User: The target is a HicB-like antitoxin domain protein from Alphaproteobacteria: MAYYTAILHRGGDDSIGVSFPDLPGCIAQGDSVDAALVSAEDAATFHVEGLIEAGEAVPVARSLDALRADPEFFDDFAGNIAVVLVPLTIPSRSVRVNLTFDENLLAAIDRAAERTGASRSGFLADAARAKLTAA

The starting binder is a nanobody: DVQLVESGGGLVQAGGSLGLSCAASGTDISKNFMGWYRQAPGKQREMVATSYRDRPPLYADSAKGRFTISRDNAKNTVYLQMNSLKPEDTAVYYCNYIVILGGGRYENYWGQGTQVTVSS

Computed backbone of the complex, before any changes:
């Protein structure tokens, strides 16, 4: 889960516009702040999915301090209505791999996965995530 | 004075195709956000497709694989080619132009809309 900075702007018709400094070209709008933020989550989701489908990198969500220091966005941060963080689950796809295991270890893995209702792949992915986060 | 003039709407049978265009004046569309939205009776206006500079176009799920947004910057015009049309595509289609001004402001311009009706 990544948190992308969203900046809220007021239009001359009192509509609310939302831009994302780290998702250039991603923009949303609504008749109220609430409606605009709902639209913003949808727009950011469509934007990130489109980047992935096009084979492009998803930009890293920079910190608010980094964005405020970026001259490109000085005007965006001056006088805005609000700055919010929009949570986004970055889509990924499964990749098929072939692995070799000791047969007794694999049987133990399969028994453990079955006890928790997980697949073999799910169990191994969880174990790998746990190992990657261990110091 | 920004003006957006849509054209190309009409009645078409399911499975057919229709091309929409939106001619802009009073601004240069090459550097700003252009999009197509639609509003069916009793529903809220929804995004269909967007174009921003030279970035890949973005599409709503309902439009992917069937609709293509493009722009001709020399003619200051954005297009929406709609193929494999379905009755659920029936709506008023709006061209949209957005520029972020900074200082808490943005500009948001809409065309008058063009009716697209898809009969079964």
């Amino acid at each position: 889960m990544a948190y992308y900075t969203a900046i809220l702007h007021r239009g001359g018709d009192d509509s609310i516009g939302v831009s994302f400094p780290d998702l250039p070209g991603c923009i949303a709008q609504g008749d109220s702040v609430d409606a605009a933020l709902v639209s913003a989550e949808d727009a950011a989701t469509f934007h990130v999915e489109g980047l992935i489908e096009a084979g492009e990198a998803v930009p890293v969500a920079r910190s608010l301090d980094a964005l405020r220091a970026d001259p490109e966005f000085f005007d965006d941060f001056a006088g805005n209505i609000a700055v919010v963080l929009v949570p986004l689950t970055i889509p990924s796809r499964s990749v098929r791999v072939n692995l070799t295991f000791d047969e007794n270890l694999l049987a133990a893995i399969d028994r453990a996965a079955e006890r928790t209702g997980a697949s073999r792949s799910g169990f191994l992915a969880d174990a790998a995530r746990a190992k990657l986060t261990a110091a | 004075d920004v003006q957006l003039v849509e054209s190309g709407g009409g009645l078409v049978q399911a499975g057919g195709s229709l091309g929409l265009s939106c001619a802009a004046s009073g601004t240069d569309i090459s550097k700003n956000f252009m999009g197509w939205y639609r509003q069916a009776p009793g529903k809220q206006r929804e995004m269909v497709a967007t174009s921003y500079r030279d970035r890949p176009p973005l599409y709503a799920d309902s439009a992917k694989g069937r609709f293509t947004i493009s722009r001709d910057n020399a003619k200051n015009t954005v297009y929406l080619q709609m193929n494999s049309l379905k009755p659920e595509d029936t709506a008023v289609y709006y061209c949209n132009y957005i520029v972020i001004l900074g200082g808490g402001r943005y500009e948001n311009y809409w065309g008058q809309g063009t009716q697209v009706t898809v009969s079964s």

Where do they meet?

Model: The site spans the target's strands around His9, Ser19 and Gln29, the loop from Pro24 to Ile27, the helix carrying Phe46 and His47, and the stretch around Asp75. Numbering is sequential along each chain, not an antibody scheme. All structures and binding effects here, however plausible, are predictions rather than measurements.

User: Call the best design so far the parent. Does the binder replacement I98G gain or lose affinity against it?

Model: It loses predicted affinity. Ile98 in CDR3 rests against the target's Ile27, and glycine probably leaves that hydrophobic surface uncovered. The variant has no reliable pose.

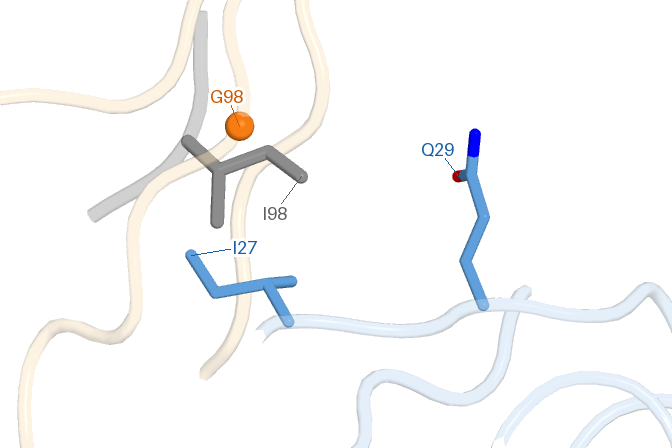
I98G near target Ile27 and Gln29, with the old side chain gray, the new one orange and target residues blue. In every panel, a dashed line is a polar contact in that particular model; the discussion ignores those that don't recur across predictions.

User: With G102R swapped in, does the binder hold on differently?

Model: Yes, its modelled hold weakens. Gly102 in CDR3 only grazes the target's Asp75, Asp76 and Ala78. Arginine might seem suited to those acids, but the pose becomes uncertain, so the loop may need glycine's flexibility or small size.

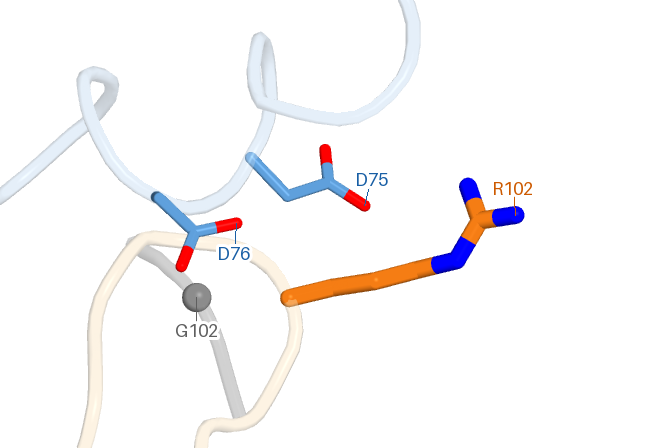
G102R near target Asp75 and Asp76.

User: Where does Y106N stand relative to the parent?

Model: Far behind in predicted binding. Tyr106 in CDR3 lies across target residues His9 to Gly11 and Ser15 to Gly17, hydrogen bonding to Ser15, Gln29 and, backbone to backbone, Arg10. Asparagine yields no dependable pose, presumably because it cannot replace that broad ring.

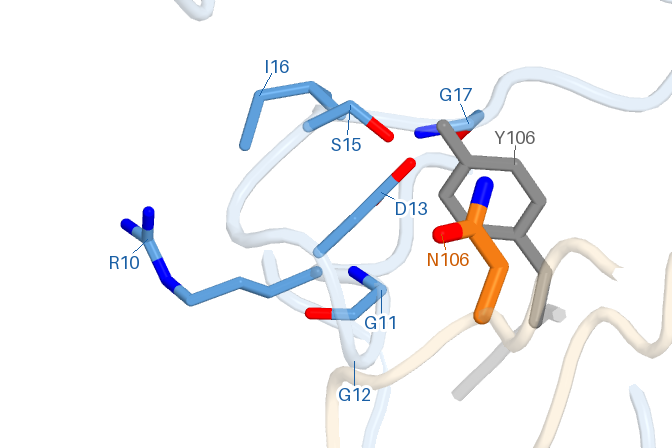
Y106N near target Arg10, Gly11, Ser15 and Gly17.

User: If the binder carries R105S, does binding get stronger?

Model: No, it is expected to weaken, and the pose is unsettled. Arg105 in CDR3 merely brushes the target's His9, Arg10 and Gly12, so its contacts don't explain the loss.

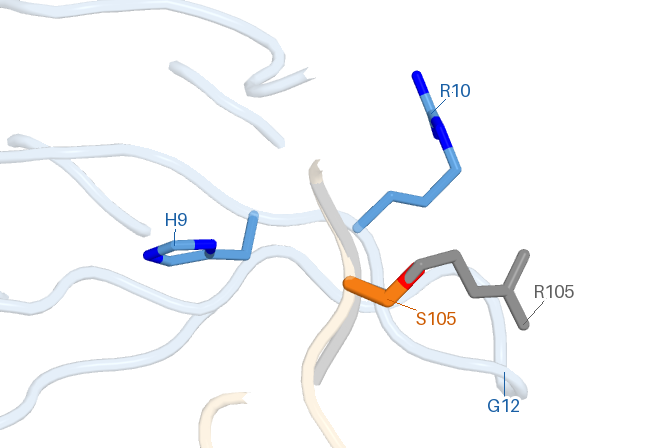
R105S near target His9, Arg10 and Gly12.

User: Does I100A with G102S gain or lose affinity?

Model: It loses much of its predicted affinity, and no trustworthy pose emerges. Ile100 in CDR3 nestles against the target's His9, Ser19 and Ile27. Alanine likely underfills that space, but Gly102 changes too, so the blame cannot be assigned.

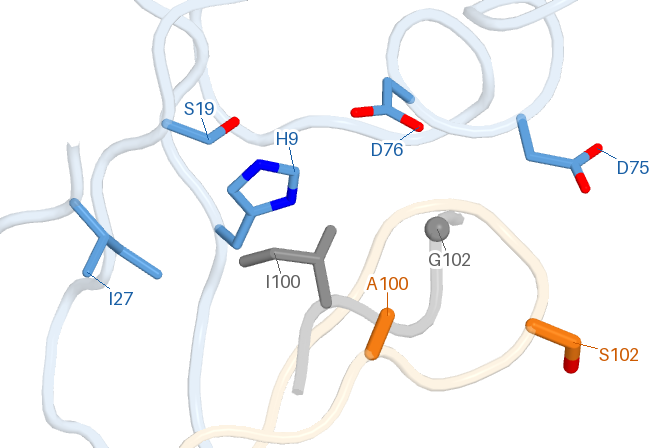
I100A and G102S laid onto the parent's pose, near target His9, Ser19, Ile27, Asp75 and Asp76.

User: Does I100R alone change the hold?

Model: Yes, the computed hold is far weaker, with no clear placement. A long, charged side chain seems a poor substitute for compact, nonpolar isoleucine beside the target's Ile27.

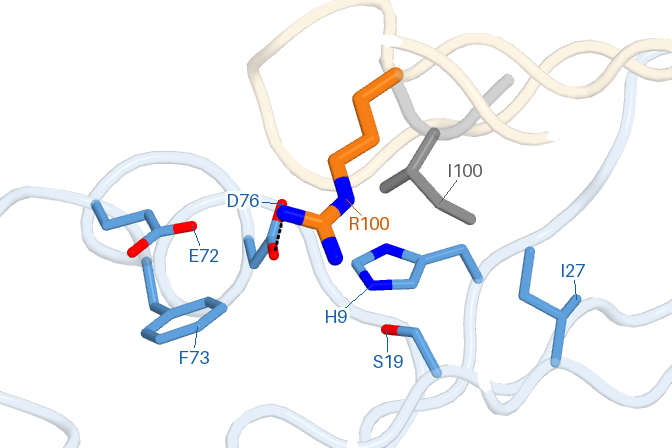
I100R near target His9, Ser19 and Ile27.

User: How does Y106R compare with the parent?

Model: It falls far behind in modelled binding and lacks a credible pose. Arginine offers size and hydrogen bond donors, but apparently cannot match a ring lying over the target's Gly11 and Gly17.

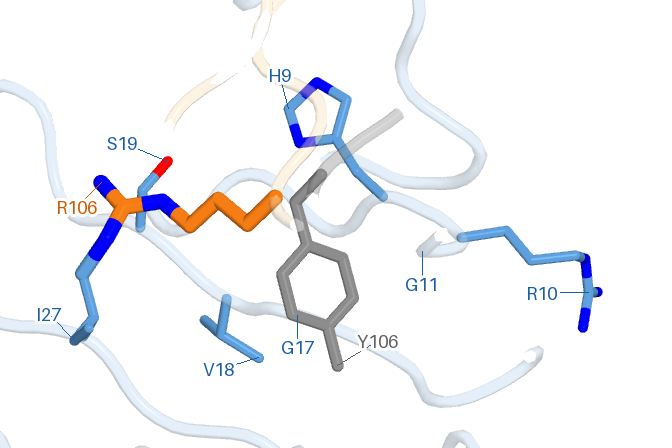
Y106R near target His9, Arg10, Gly11 and Gly17.

User: Would G102Y strengthen binding?

Model: No, predicted binding drops sharply, leaving the pose in doubt. Like arginine, tyrosine may crowd or stiffen the loop where glycine skims the target's Asp75 and Asp76.

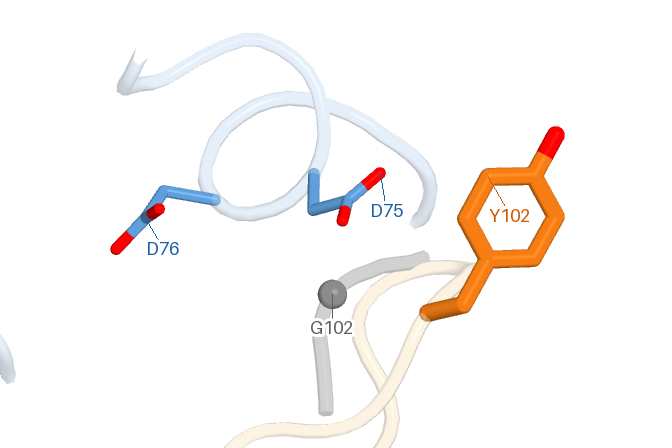
G102Y near target Asp75 and Asp76.

User: Is affinity gained or lost with L58I?

Model: The predicted gain is large, and this becomes the parent. Leu58 in CDR2 meets the target's His47, whereas Ile58 also reaches Cys26 and Phe46. The binder's Tyr37 gains a hydrogen bond to target Gln29, its Ala60 meets target Phe46, and its Lys64 forms a salt bridge with target Glu49, although its Tyr52 leaves target Pro24. Branching nearer the backbone may let this whole face seat better.

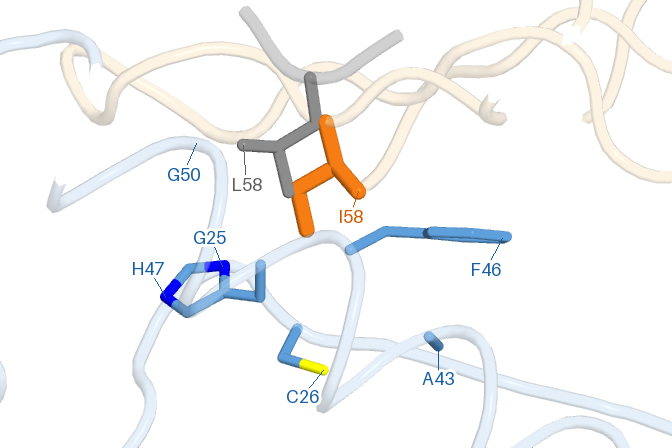
L58I near target Cys26, Phe46 and His47.

User: Does swapping Y106D into this parent alter the hold?

Model: Yes, the expected hold is much poorer, without a convincing pose. As with asparagine and arginine, losing the ring over the target's Gly11 and Gly17 and the hydroxyl bonded to Ser15 is the likely cause.

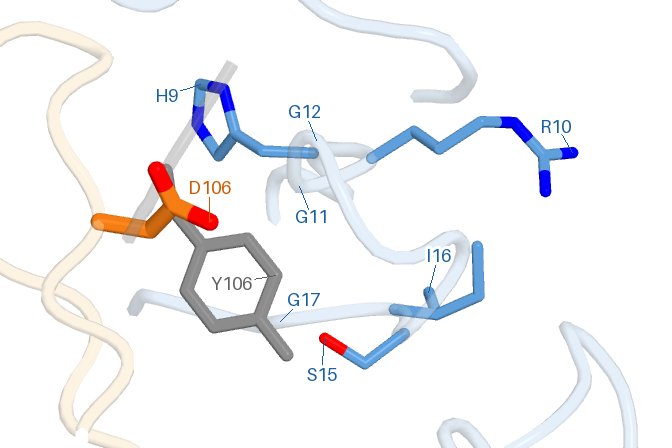
Y106D near target Arg10, Gly11, Ser15 and Gly17.

User: Where does Y52F stand?

Model: Behind the parent in predicted binding. Tyr52 in CDR2 lies on the target's Gly25, and phenylalanine adds Pro24. However, the binder's Tyr37 loses its hydrogen bond to target Gln29, and its Ile100 leaves target Ser19. Removing the hydroxyl may shift the fit.

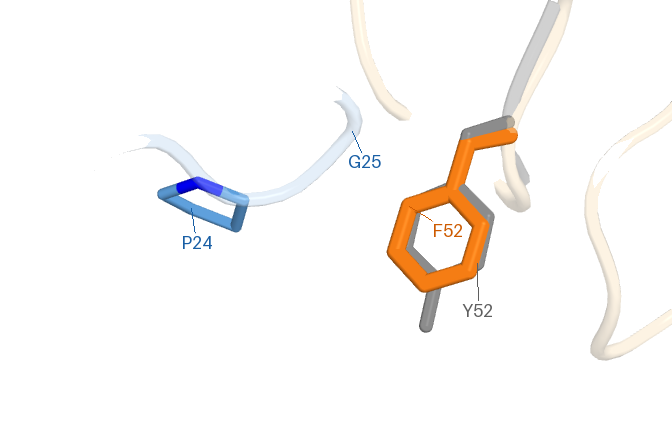
Y52F near target Pro24 and Gly25.

User: If the binder carries F33L and Y59S, is binding stronger?

Model: No, it is modelled as weaker. Phe33 in CDR1 covers the target's Gly25 and Ile27, while leucine keeps only Ile27. CDR2 position 59 hardly meets target Phe46 either way, and binder Tyr52 regains target Pro24. The lost ring at 33 may matter, but neither replacement is isolated.

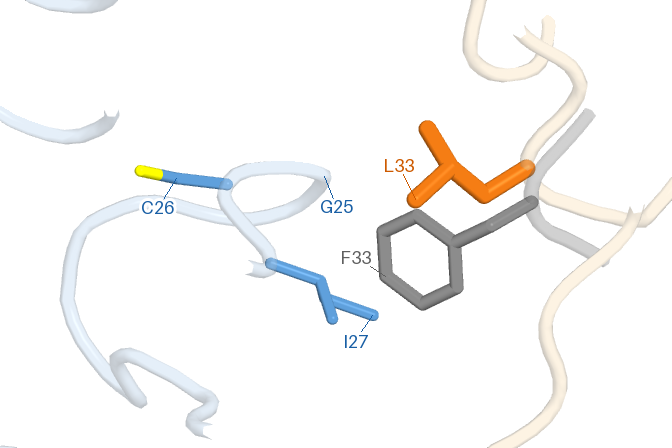
F33L near target Gly25, Cys26 and Ile27.

User: Does G103Y gain or lose affinity?

Model: It gains predicted affinity and is carried forward. Gly103 in CDR3 makes a backbone hydrogen bond with the target's Asp75. Tyrosine keeps it, adds another hydrogen bond to Asp75 and a backbone bond to Ala78, and packs against both residues. Unlike position 102, this one appears to have room for a ring.

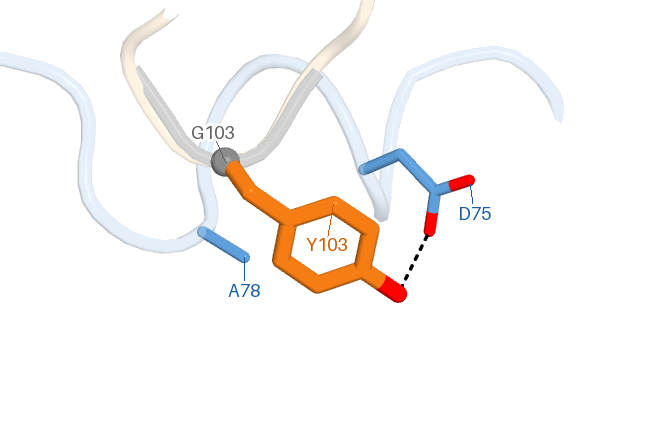
G103Y near target Asp75 and Ala78.

User: With F33Q and G102K swapped in, is the hold any different?

Model: Yes, it is computed to be far weaker. Gln33 keeps the target's Ile27 but loses Gly25. Lys102 presses on target Asp75, while binder Tyr103 loses its added bonds to Asp75 and Ala78. Lysine may disturb its neighbour, though either replacement could contribute.

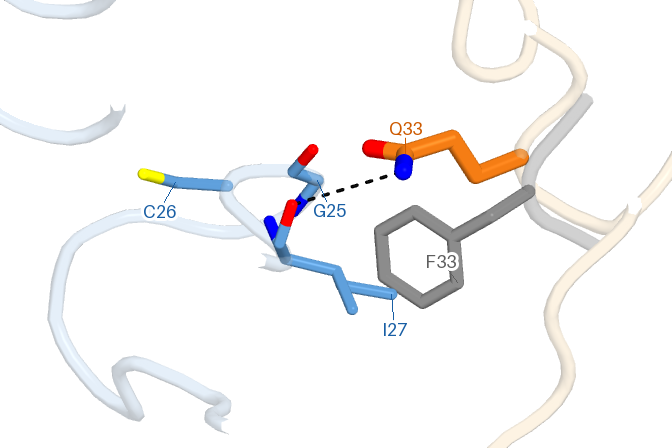
F33Q near target Gly25, Cys26 and Ile27.

User: Where does P56L with I58D stand?

Model: Ahead in predicted binding, making it the new parent. In CDR2, Pro56 contacts the target's Leu51 and Glu56, whereas leucine meets Leu51 and Ala54, a nonpolar match. Asp58 gives up target Cys26 and Phe46 but stays against His47 and hydrogen bonds to it. Binder Asn108 also gains a hydrogen bond to target Ser15. Neither replacement can be credited alone.

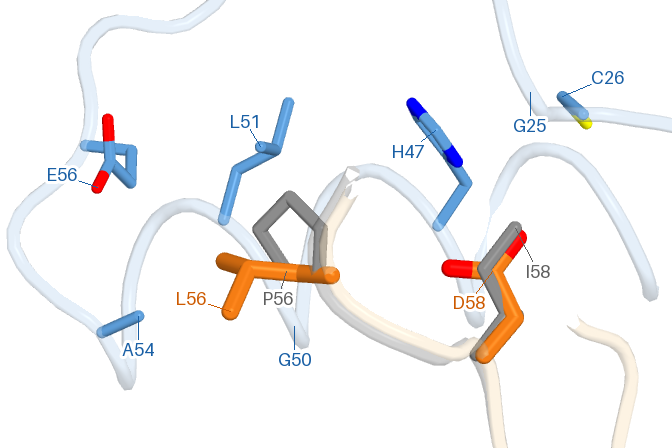
P56L and I58D near target His47, Leu51, Ala54 and Glu56.

User: Would T50A make binding stronger?

Model: No, predicted binding weakens. Thr50 in CDR2 makes glancing contact with the target's Ile27, and alanine makes no consistent contact. So small a change hardly explains the result.

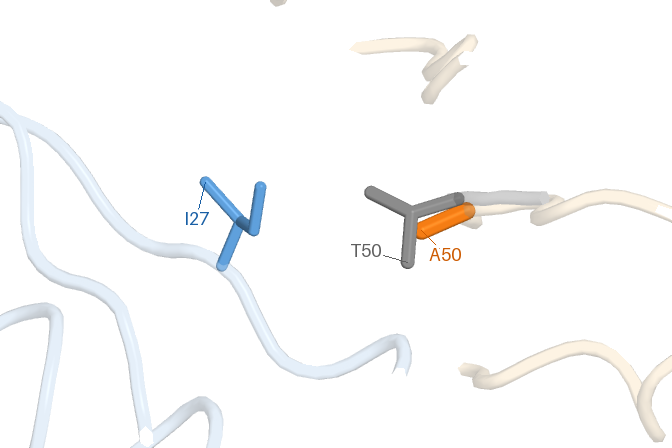
T50A near target Ile27.

User: Does Y52P gain or lose affinity?

Model: It loses heavily in the predictions. Proline still meets the target's Gly25, but binder Phe33 loses Gly25 and binder Ile100 loses target Ile27. As with phenylalanine, contacts suffer elsewhere, suggesting that tyrosine helps position its neighbours.

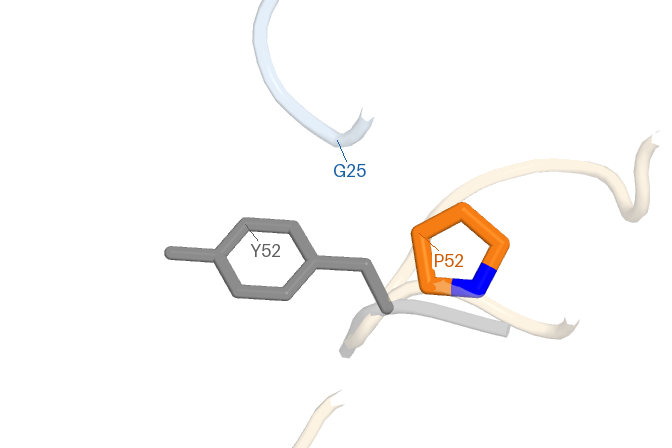
Y52P near target Gly25.

User: Which design is best overall?

Model: The one carrying P56L, G103Y and aspartate in place of the original Leu58. It is predicted to bind far better than the start, with a confidently modelled interface.

Its sequence is: DVQLVESGGGLVQAGGSLGLSCAASGTDISKNFMGWYRQAPGKQREMVATSYRDRLPDYADSAKGRFTISRDNAKNTVYLQMNSLKPEDTAVYYCNYIVILGYGRYENYWGQGTQVTVSS

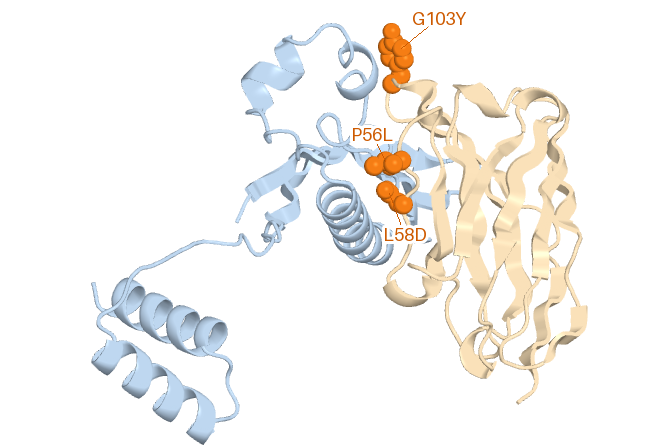
The whole final complex, with the target pale blue, the binder pale orange and side chains that differ from the start as orange spheres.

User: What does this target want from a binder?

Model: The predictions favor a CDR3 with Tyr106 over the target's Gly11 and Gly17, nonpolar Ile98 and Ile100 against its Ile27, and Tyr103 against its Asp75 and Ala78. They also favor keeping Gly102, Arg105 and Thr50, despite their faint contacts.

At the target's Gly25, they favor the binder's Tyr52 and, less certainly, Phe33. Near the target's His47, isoleucine at binder position 58 does better than leucine, and hydrogen-bonding Asp58 paired with nonpolar Leu56 does better still.

They disfavor shrinking the isoleucines, putting a charge at 100, adding bulk at 102, replacing Tyr52, or trading Tyr106 for a small polar or charged residue.